# Stepwise changes to an antibody Fv modelled against LYR motif-containing protein 2

The target was LYR motif-containing protein 2 from Petrosaviidae, possibly one domain of it: MVRYLDLQGFIVRARVLKLYRQALRTARRAPTHARDELRQTMRQEIEKNRYCDDKQKIRFLISEGLQRLKGLDEMLDMTGHS

The starting Fv had these heavy (HC) and light (LC) variable domains: VH: QVQLVQSGAEVKKPGSSVKVSCKASGGSISVSGISWVRQAPGQGLEWMGWINPKRGKLNYAQKFQGRVIITADESSNTAYMELNSLKSEDTAVYYCAKLLLGDAYSGGKRYSEFLVIWGQGTMVTVSS VL: DIVLTQTPLSLPVSLGDQASISCRSSQSVLSIFGITLFHWYLQKPGQSPKLLIYKVSNRASGVPDRFSGSGSGTDFTLKISRVEAEDLGVYFCSQYPGFTPWTFGAGTKLELK

Predicted starting complex, target first:
Amino acid sequence: MVRYLDLQGFIVRARVLKLYRQALRTARRAPTHARDELRQTMRQEIEKNRYCDDKQKIRFLISEGLQRLKGLDEMLDMTGHS
Amino acid sequence: QVQLVQSGAEVKKPGSSVKVSCKASGGSISVSGISWVRQAPGQGLEWMGWINPKRGKLNYAQKFQGRVIITADESSNTAYMELNSLKSEDTAVYYCAKLLLGDAYSGGKRYSEFLVIWGQGTMVTVSS
Amino acid sequence: DIVLTQTPLSLPVSLGDQASISCRSSQSVLSIFGITLFHWYLQKPGQSPKLLIYKVSNRASGVPDRFSGSGSGTDFTLKISRVEAEDLGVYFCSQYPGFTPWTFGAGTKLELK
Repeated sequence: MVRYLDLQGFIVRARVLKLYRQALRTARRAPTHARDELRQTMRQEIEKNRYCDDKQKIRFLISEGLQRLKGLDEMLDMTGHS
Repeated sequence: QVQLVQSGAEVKKPGSSVKVSCKASGGSISVSGISWVRQAPGQGLEWMGWINPKRGKLNYAQKFQGRVIITADESSNTAYMELNSLKSEDTAVYYCAKLLLGDAYSGGKRYSEFLVIWGQGTMVTVSS
Repeated sequence: DIVLTQTPLSLPVSLGDQASISCRSSQSVLSIFGITLFHWYLQKPGQSPKLLIYKVSNRASGVPDRFSGSGSGTDFTLKISRVEAEDLGVYFCSQYPGFTPWTFGAGTKLELK
């Protein structure tokens, strides 16, 4: 009974959760309405891909999400939000 | 409202350096990042880099890496852009700008708003 | 780097005309969790650029409703429903780079025929 226990699948899911927590922490720096907009979008992205089981697609989405998180961090630094 | 006032026009020889100042009033220079953008005569806008001294962040456009130095002095509420090894193609108006993200309320709705505050520009002419 | 290509570069008009300016990016403009950092600026002669439209379609404070912005991905448009004399100048599109530099279009000069 090991068809649902995949080490790579577990590692990928842990990375998604870590990315999501980092994104939420970063979004707290934004002004209230922008923060709500950011959080809503982050939640929608997680839900849109909730049942994705293509590990390569998930790795691509994680890489893209990390790039966007870096962009959000720079935008917040530039606009003076700590 | 925050206002940005830049130093006066300069005429420089090739190979020299220029340092343009950008003084904030009505708010702290450190509240948000300061970007530097230039515009050659009759040309478009070209981003050079930005600094946020409070966050310890500094980023240069690759084209200017190694020639540009962007600094800020919080005690004088002033940011600076220094461009070294000047060439004739560096002749331009140099602007500082601050970008702001805030909450806005209009028509019974809240939304996010970007604001941009520009300095008046500093003409730098590089000629022999 | 993302290259922004504006068309036309010169747009001669009569007062009261409708004007349309296109900006095409070499890559999809980065959307940072639903925030698309694509903006339009107006620069009048001898003045600093002034923010006109932010986040694709939002008018900056004090900008009349005859200005509208639209687009997504690689194609963006600024429209002026009825050109007035105060609208003359050079219009620039711009995108915030995240990982890439801030870039600007070359400008579109809106001028009288």

Residues are numbered sequentially along each chain; those without HC or LC belong to the target. The site comprised two helical stretches, around His33–Met42 and Gln67–Met78, with neighbouring loops at Pro31 and from Thr79 onward. The HC initially reached Pro31–Glu37 and Asp77–His81, while the LC lay across both helices. All structures and binding outcomes here were computed, and none was measured.

## Step 1. HC R55Y and HC R110T

Predicted affinity was lower with HC R55Y and HC R110T. HC Arg55 had formed a salt bridge with Asp77, despite lying near the like-charged Arg29, and HC Arg110 had rested against His33 with a backbone hydrogen bond. The variant could not be placed reliably, so neither change could be blamed individually.

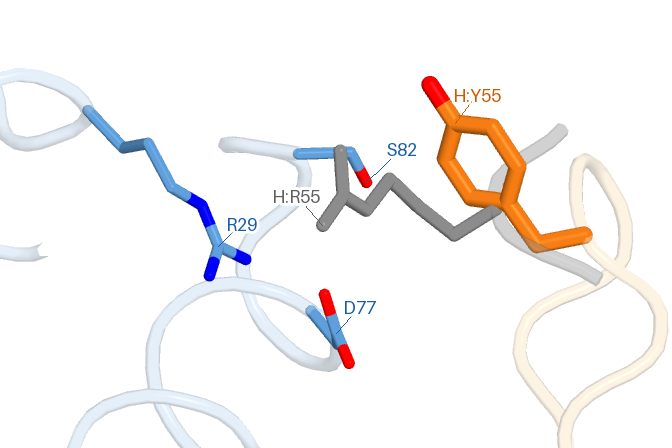
HC R55Y near Arg29, Asp77 and Ser82, with the old side chain gray, the new one orange and target residues blue. Throughout, dashed lines are the polar contacts of just the one model drawn; the description keeps to bonds found in a majority of the models.

## Step 2. LC G34N

LC G34N was predicted to be damaging. This CDR-L1 glycine had only grazed Thr41, and the asparagine variant had no dependable binding geometry. A side chain may have crowded the helix or altered the loop's shape.

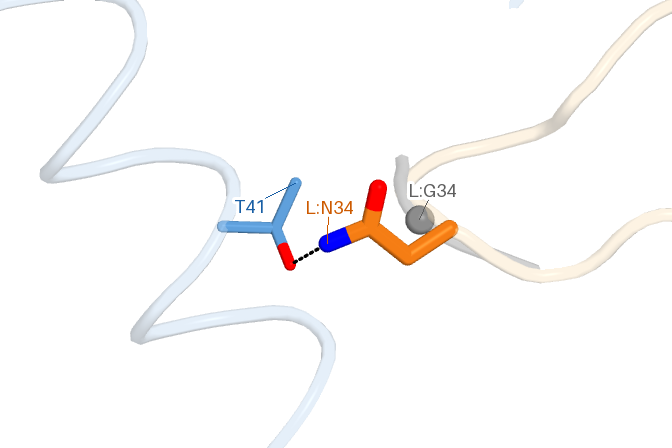
LC G34N beside Thr41.

## Step 3. HC R55K and HC L101A

With HC R55K and HC L101A, the modelled interface deteriorated. Lysine retained the charge that had paired with Asp77, but alanine removed most of a CDR-H3 side chain lying against Pro31, Ala34 and Thr79. Lost hydrophobic contact was a plausible cause, although the changes were not separated and the variant's placement was uncertain.

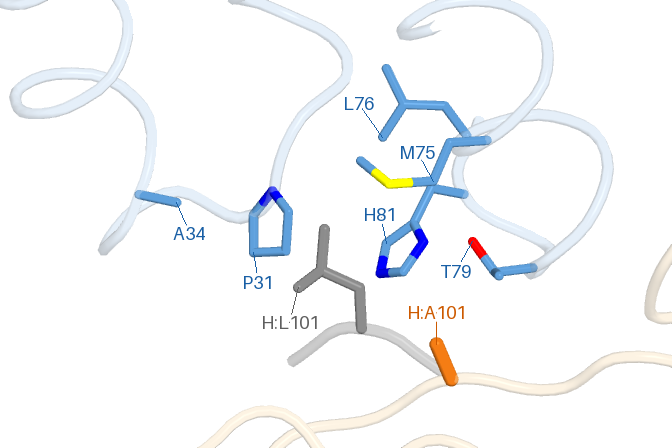
HC L101A among Pro31, Ala34, Met75, Leu76, Thr79 and His81.

## Step 4. HC L101I and HC R110Y

Combining HC L101I with HC R110Y lowered predicted affinity. Isoleucine branches closer to the backbone than leucine and may have fitted less well between Pro31, Ala34 and Thr79, while tyrosine replaced the flexible arginine beside His33. No trustworthy complex emerged to distinguish these effects.

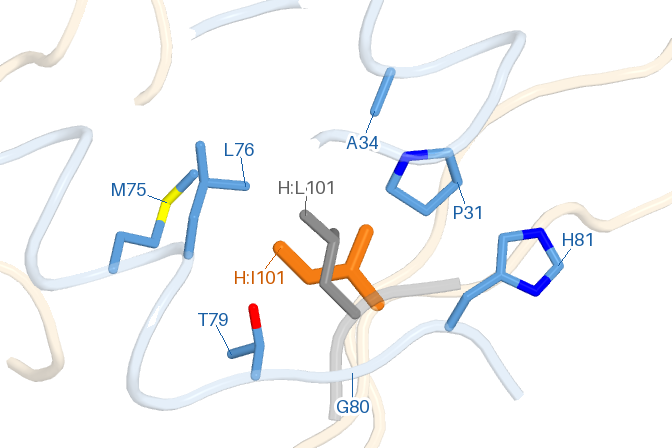
HC L101I with Pro31, Ala34, Met75, Leu76 and Thr79–His81.

## Step 5. LC G34I

The modelled interface deteriorated with LC G34I. The glycine's marginal contact with Thr41 again gave way to an unresolved binding mode. Since polar and hydrophobic replacements both fared worse, the position probably needed glycine's small size or backbone freedom.

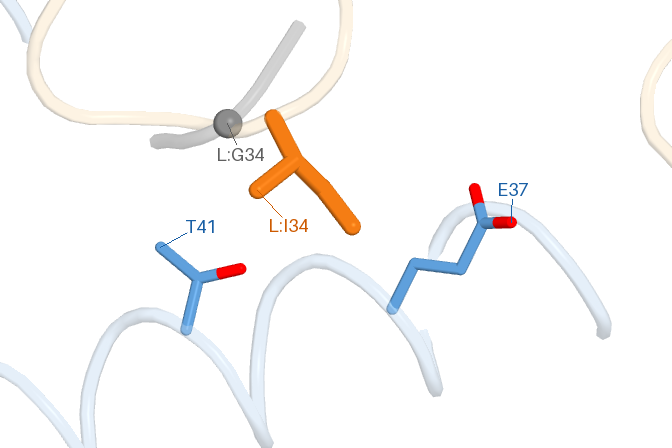
LC G34I near Glu37 and Thr41.

## Step 6. HC S112H

HC S112H gave lower predicted affinity. The serine had sat against Ala34 and hydrogen-bonded to Glu37. An imidazole ring may have been too bulky there, though the variant was not positioned well enough to show this.

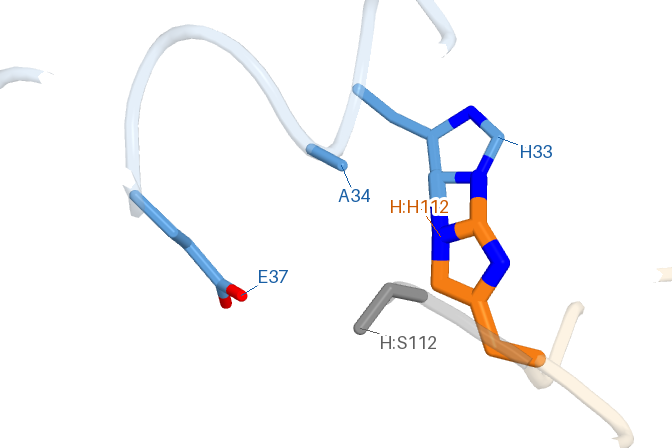
HC S112H facing His33, Ala34 and Glu37.

## Step 7. HC D103N and LC I32L

Predicted affinity was higher with HC D103N and LC I32L, and both were carried forward. HC Asp103 had contacted Pro31–His33 and bonded to the backbone of Thr32 and His33; the neutral asparagine engaged His33 alone. LC Leu32 stayed against Gly71 but exchanged Leu72 for Met75.

Backbone hydrogen bonds appeared from HC Ala104 and HC Tyr111 to His33, and from HC Ser112 to Glu37. HC Arg110 lost its backbone bond to His33, and LC Tyr96 lost contact with Met75. Better seating of CDR-H3 may have explained the gain, but neither change was tested alone.

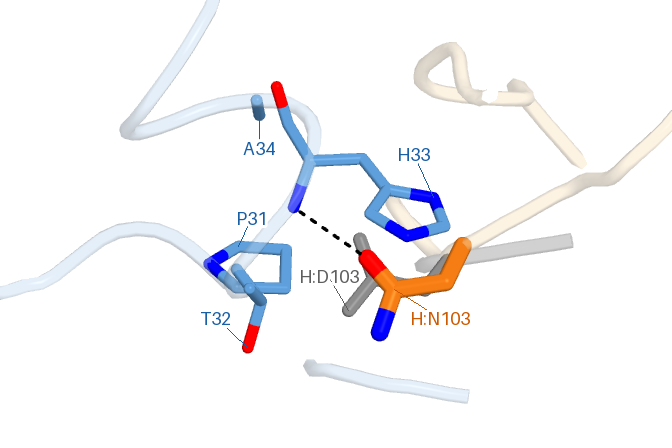
HC D103N alongside Pro31, Thr32, His33 and Ala34.

## Step 8. LC T100S

LC T100S was predicted to be advantageous and joined the best design so far. The CDR-L3 threonine had hydrogen-bonded to Glu74, whereas the serine made no persistent target contact in this model. The contacts therefore did not explain the gain.

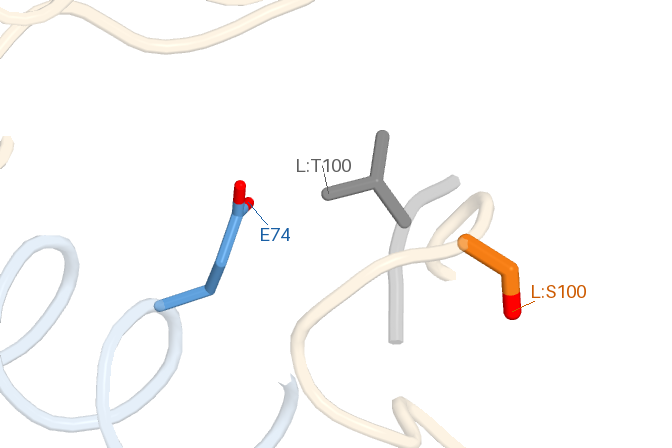
LC T100S near Glu74.

## Step 9. HC R110Y and LC G98P

Together, HC R110Y and LC G98P were predicted to be damaging. In the best design so far, HC Arg110 hydrogen-bonded to His33 and formed a salt bridge with Asp36; tyrosine simply lay against His33. LC Pro98 met Gly71, where glycine had only skimmed Gly71, Glu74 and Met75. CDR-H3 also lost its hold on Gly80, although HC Ser32 and HC Leu101 gained contact with Thr79. Either the lost polar bonds or proline's rigidity could have contributed.

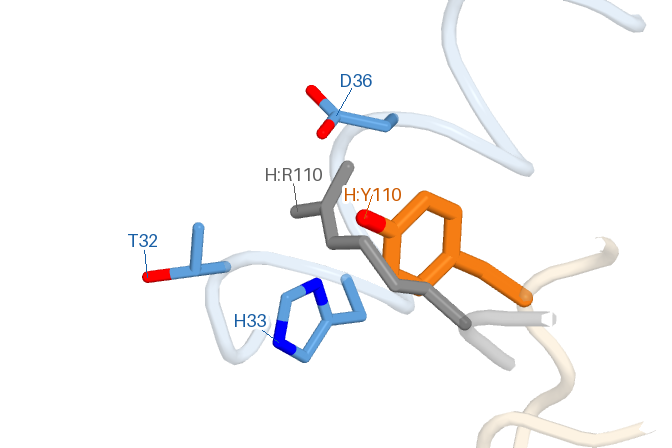
HC R110Y with Thr32, His33 and Asp36.

## Step 10. HC L99V and LC F33L

Predicted affinity was much lower after HC L99V and LC F33L. HC Leu99 had touched Met78 and shared a backbone bond with Gly80. LC Phe33 had spanned both helices, contacting Thr41, Met42, Arg68, Leu69 and Leu72. Both replacements were smaller and may have left gaps, but no reliable arrangement was obtained and their effects remained inseparable.

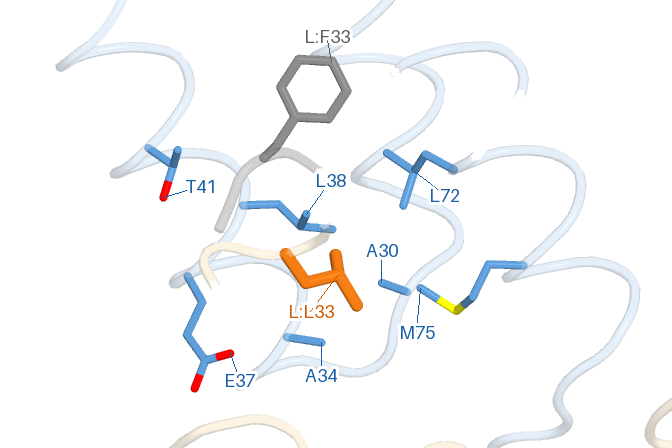
LC F33L laid onto the earlier design's pose, with Ala34, Glu37, Leu38, Thr41, Leu72 and Met75 among the residues drawn.

## Step 11. LC Y96F

The modelled interface deteriorated sharply with LC Y96F. Without the hydroxyl, the ring kept its contact with Met78 and added Met75. Elsewhere, contacts with Thr79 were gained, but His33 lost its contact with HC Asn103 and its bond to HC Ala104, and LC Phe99 left Lys70. These distant losses suggested a shift that outweighed the local gain.

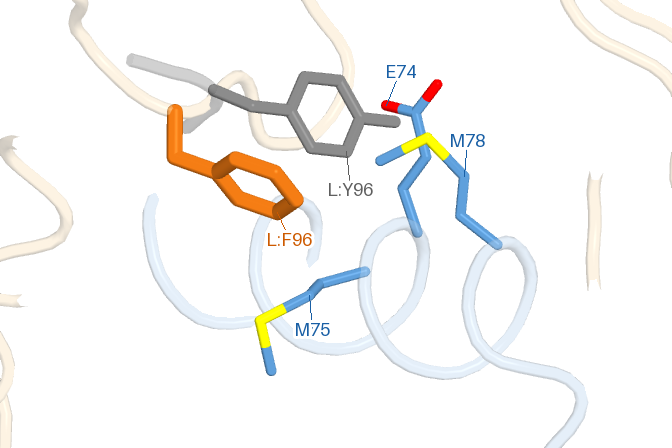
LC Y96F beside Glu74, Met75 and Met78.

## Step 12. HC R110L

HC R110L was predicted to be severely damaging. Leucine could reproduce neither the hydrogen bond to His33 nor the salt bridge with Asp36, and scarcely reached His33. The backbone bonds of HC Ala104, HC Tyr111 and HC Ser112 also disappeared. Arginine thus seemed to steady CDR-H3, consistent with the poorer predictions for the pairs that included threonine or tyrosine here.

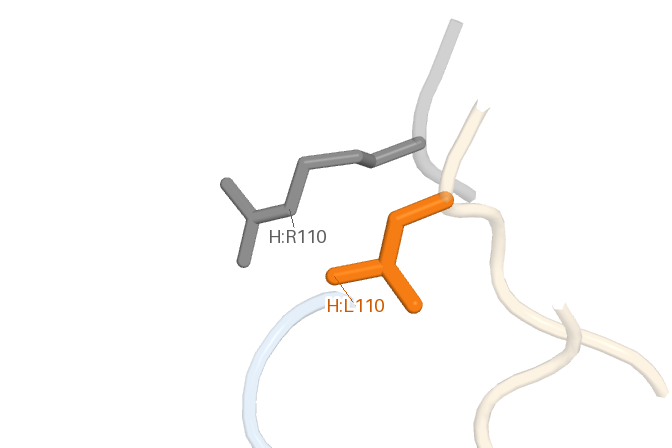
HC R110L with the old binder laid onto the new pose, and no target residue close enough to be drawn.

## Step 13. HC F114I

With HC F114I, predicted affinity was far lower. The phenylalanine had reached Met75, while isoleucine had no lasting target contact. HC Leu99, HC Leu101 and HC Asn103 lost interactions with Gly80, Ala34 and His33, respectively, despite new contacts from HC Lys57 to Asp77 and HC Gly102 to His33. The ring probably helped support CDR-H3.

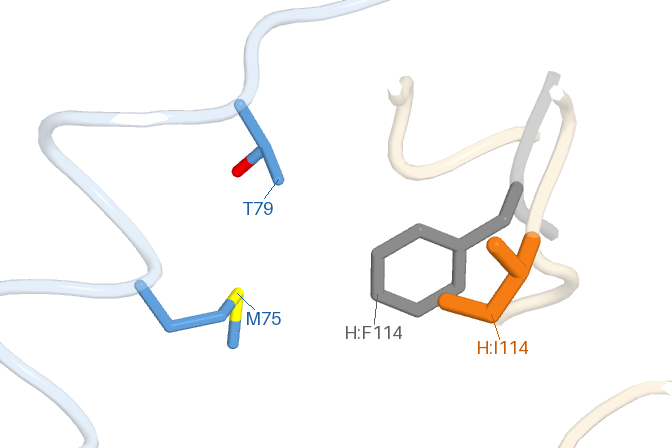
HC F114I near Met75 and Thr79.

## Step 14. LC L37M and LC Y96F

The modelled interface improved with LC L37M and LC Y96F, and both were retained. The two positions kept their respective partners, Met75 and Met78. LC Leu32 regained contact with Met75 and LC Pro97 reached both methionines, while HC Phe114 left Met75 and LC Phe99 left Lys70.

LC Y96F alone had been strongly damaging in the same background, so adding LC Met37 reversed the prediction. Its flexible, unbranched side chain may have let the hydrophobic cluster resettle. LC L37M was not tested alone.

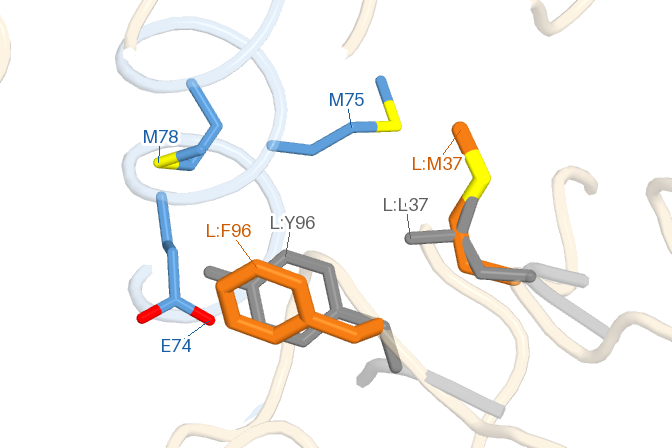
LC Y96F and LC L37M around Glu74, Met75 and Met78.

## Step 15. HC S35G

HC S35G lowered predicted affinity. Serine and glycine each made only marginal contact with Met78, yet HC Leu101 left Ala34, and HC Asn103 and HC Ala104 lost their bonds to His33. The serine may have supported CDR-H3 indirectly.

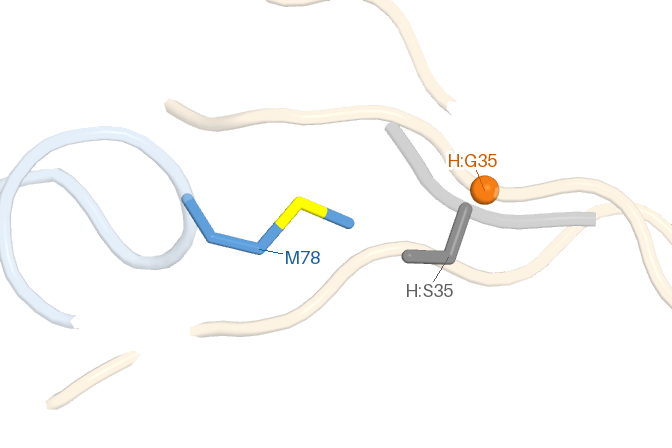
HC S35G near Met78.

## Step 16. HC G33D

A large drop in predicted affinity followed HC G33D. The glycine had shared a backbone hydrogen bond with Met78, and the variant could not be placed with confidence. Aspartate probably crowded this close approach and may have been repelled by Asp77.

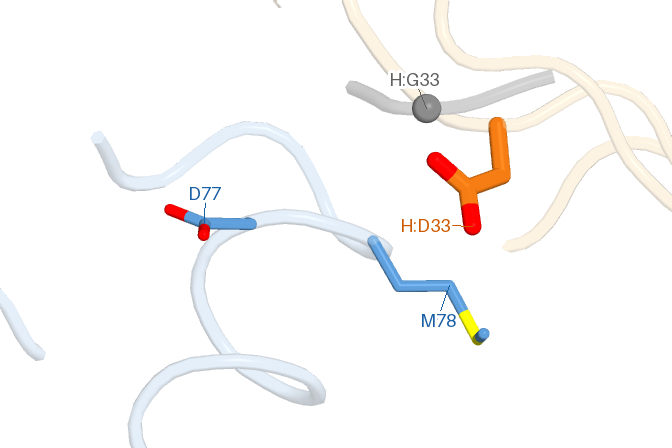
HC G33D beside Asp77 and Met78.

## The resulting design

The overall best design came from step 14 and carried HC D103N with LC I32L, L37M, Y96F and T100S: VH: QVQLVQSGAEVKKPGSSVKVSCKASGGSISVSGISWVRQAPGQGLEWMGWINPKRGKLNYAQKFQGRVIITADESSNTAYMELNSLKSEDTAVYYCAKLLLGNAYSGGKRYSEFLVIWGQGTMVTVSS VL: DIVLTQTPLSLPVSLGDQASISCRSSQSVLSLFGITMFHWYLQKPGQSPKLLIYKVSNRASGVPDRFSGSGSGTDFTLKISRVEAEDLGVYFCSQFPGFSPWTFGAGTKLELK

Its predicted affinity was much higher than at the start, with moderate confidence in the modelled interface. In this model, LC Gly98, LC Phe99 and LC Ser100 all hydrogen-bonded to Glu74, whereas HC Arg110 retained only its contact with His33.

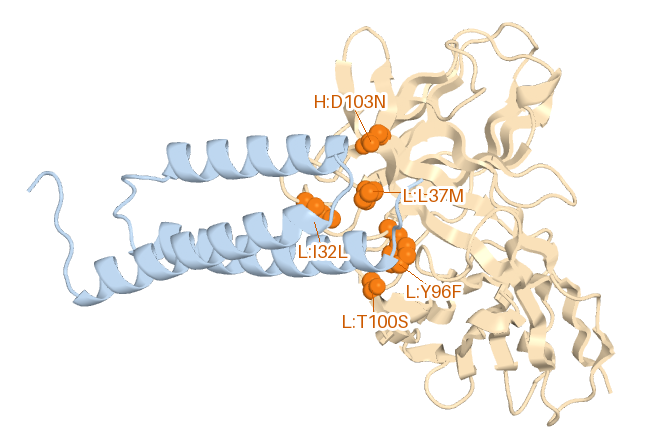
The whole final complex, with the target pale blue, the binder pale orange and side chains that differ from the start as orange spheres.

## What the predictions favored

The predictions favored a hydrophobic cluster around Met75 and Met78, including HC Trp50, HC Leu101, LC Leu32, LC Ile35, LC Pro97 and the paired LC Met37 and LC Phe96. The aromatic LC Phe33 bridged the helices, although its contribution was never isolated.

Polar contacts bordered this cluster. His33 was held by neutral HC Asn103 and the CDR-H3 backbone, with arginine preferred at HC position 110. Glu37 paired with the small HC Ser112 and with LC Lys55, Asp77 with basic HC Arg55 and HC Lys57, and Glu74 with CDR-L3, where serine was favored over threonine at LC position 100.

The predictions argued against adding side chains at HC Gly33 or LC Gly34, enlarging HC Ser112, and trimming HC Ser35 or HC Phe114, even where direct contact was sparse. They also disfavored LC Y96F without LC L37M: an extra local contact was of little use when CDR-H3 loosened its hold on His33.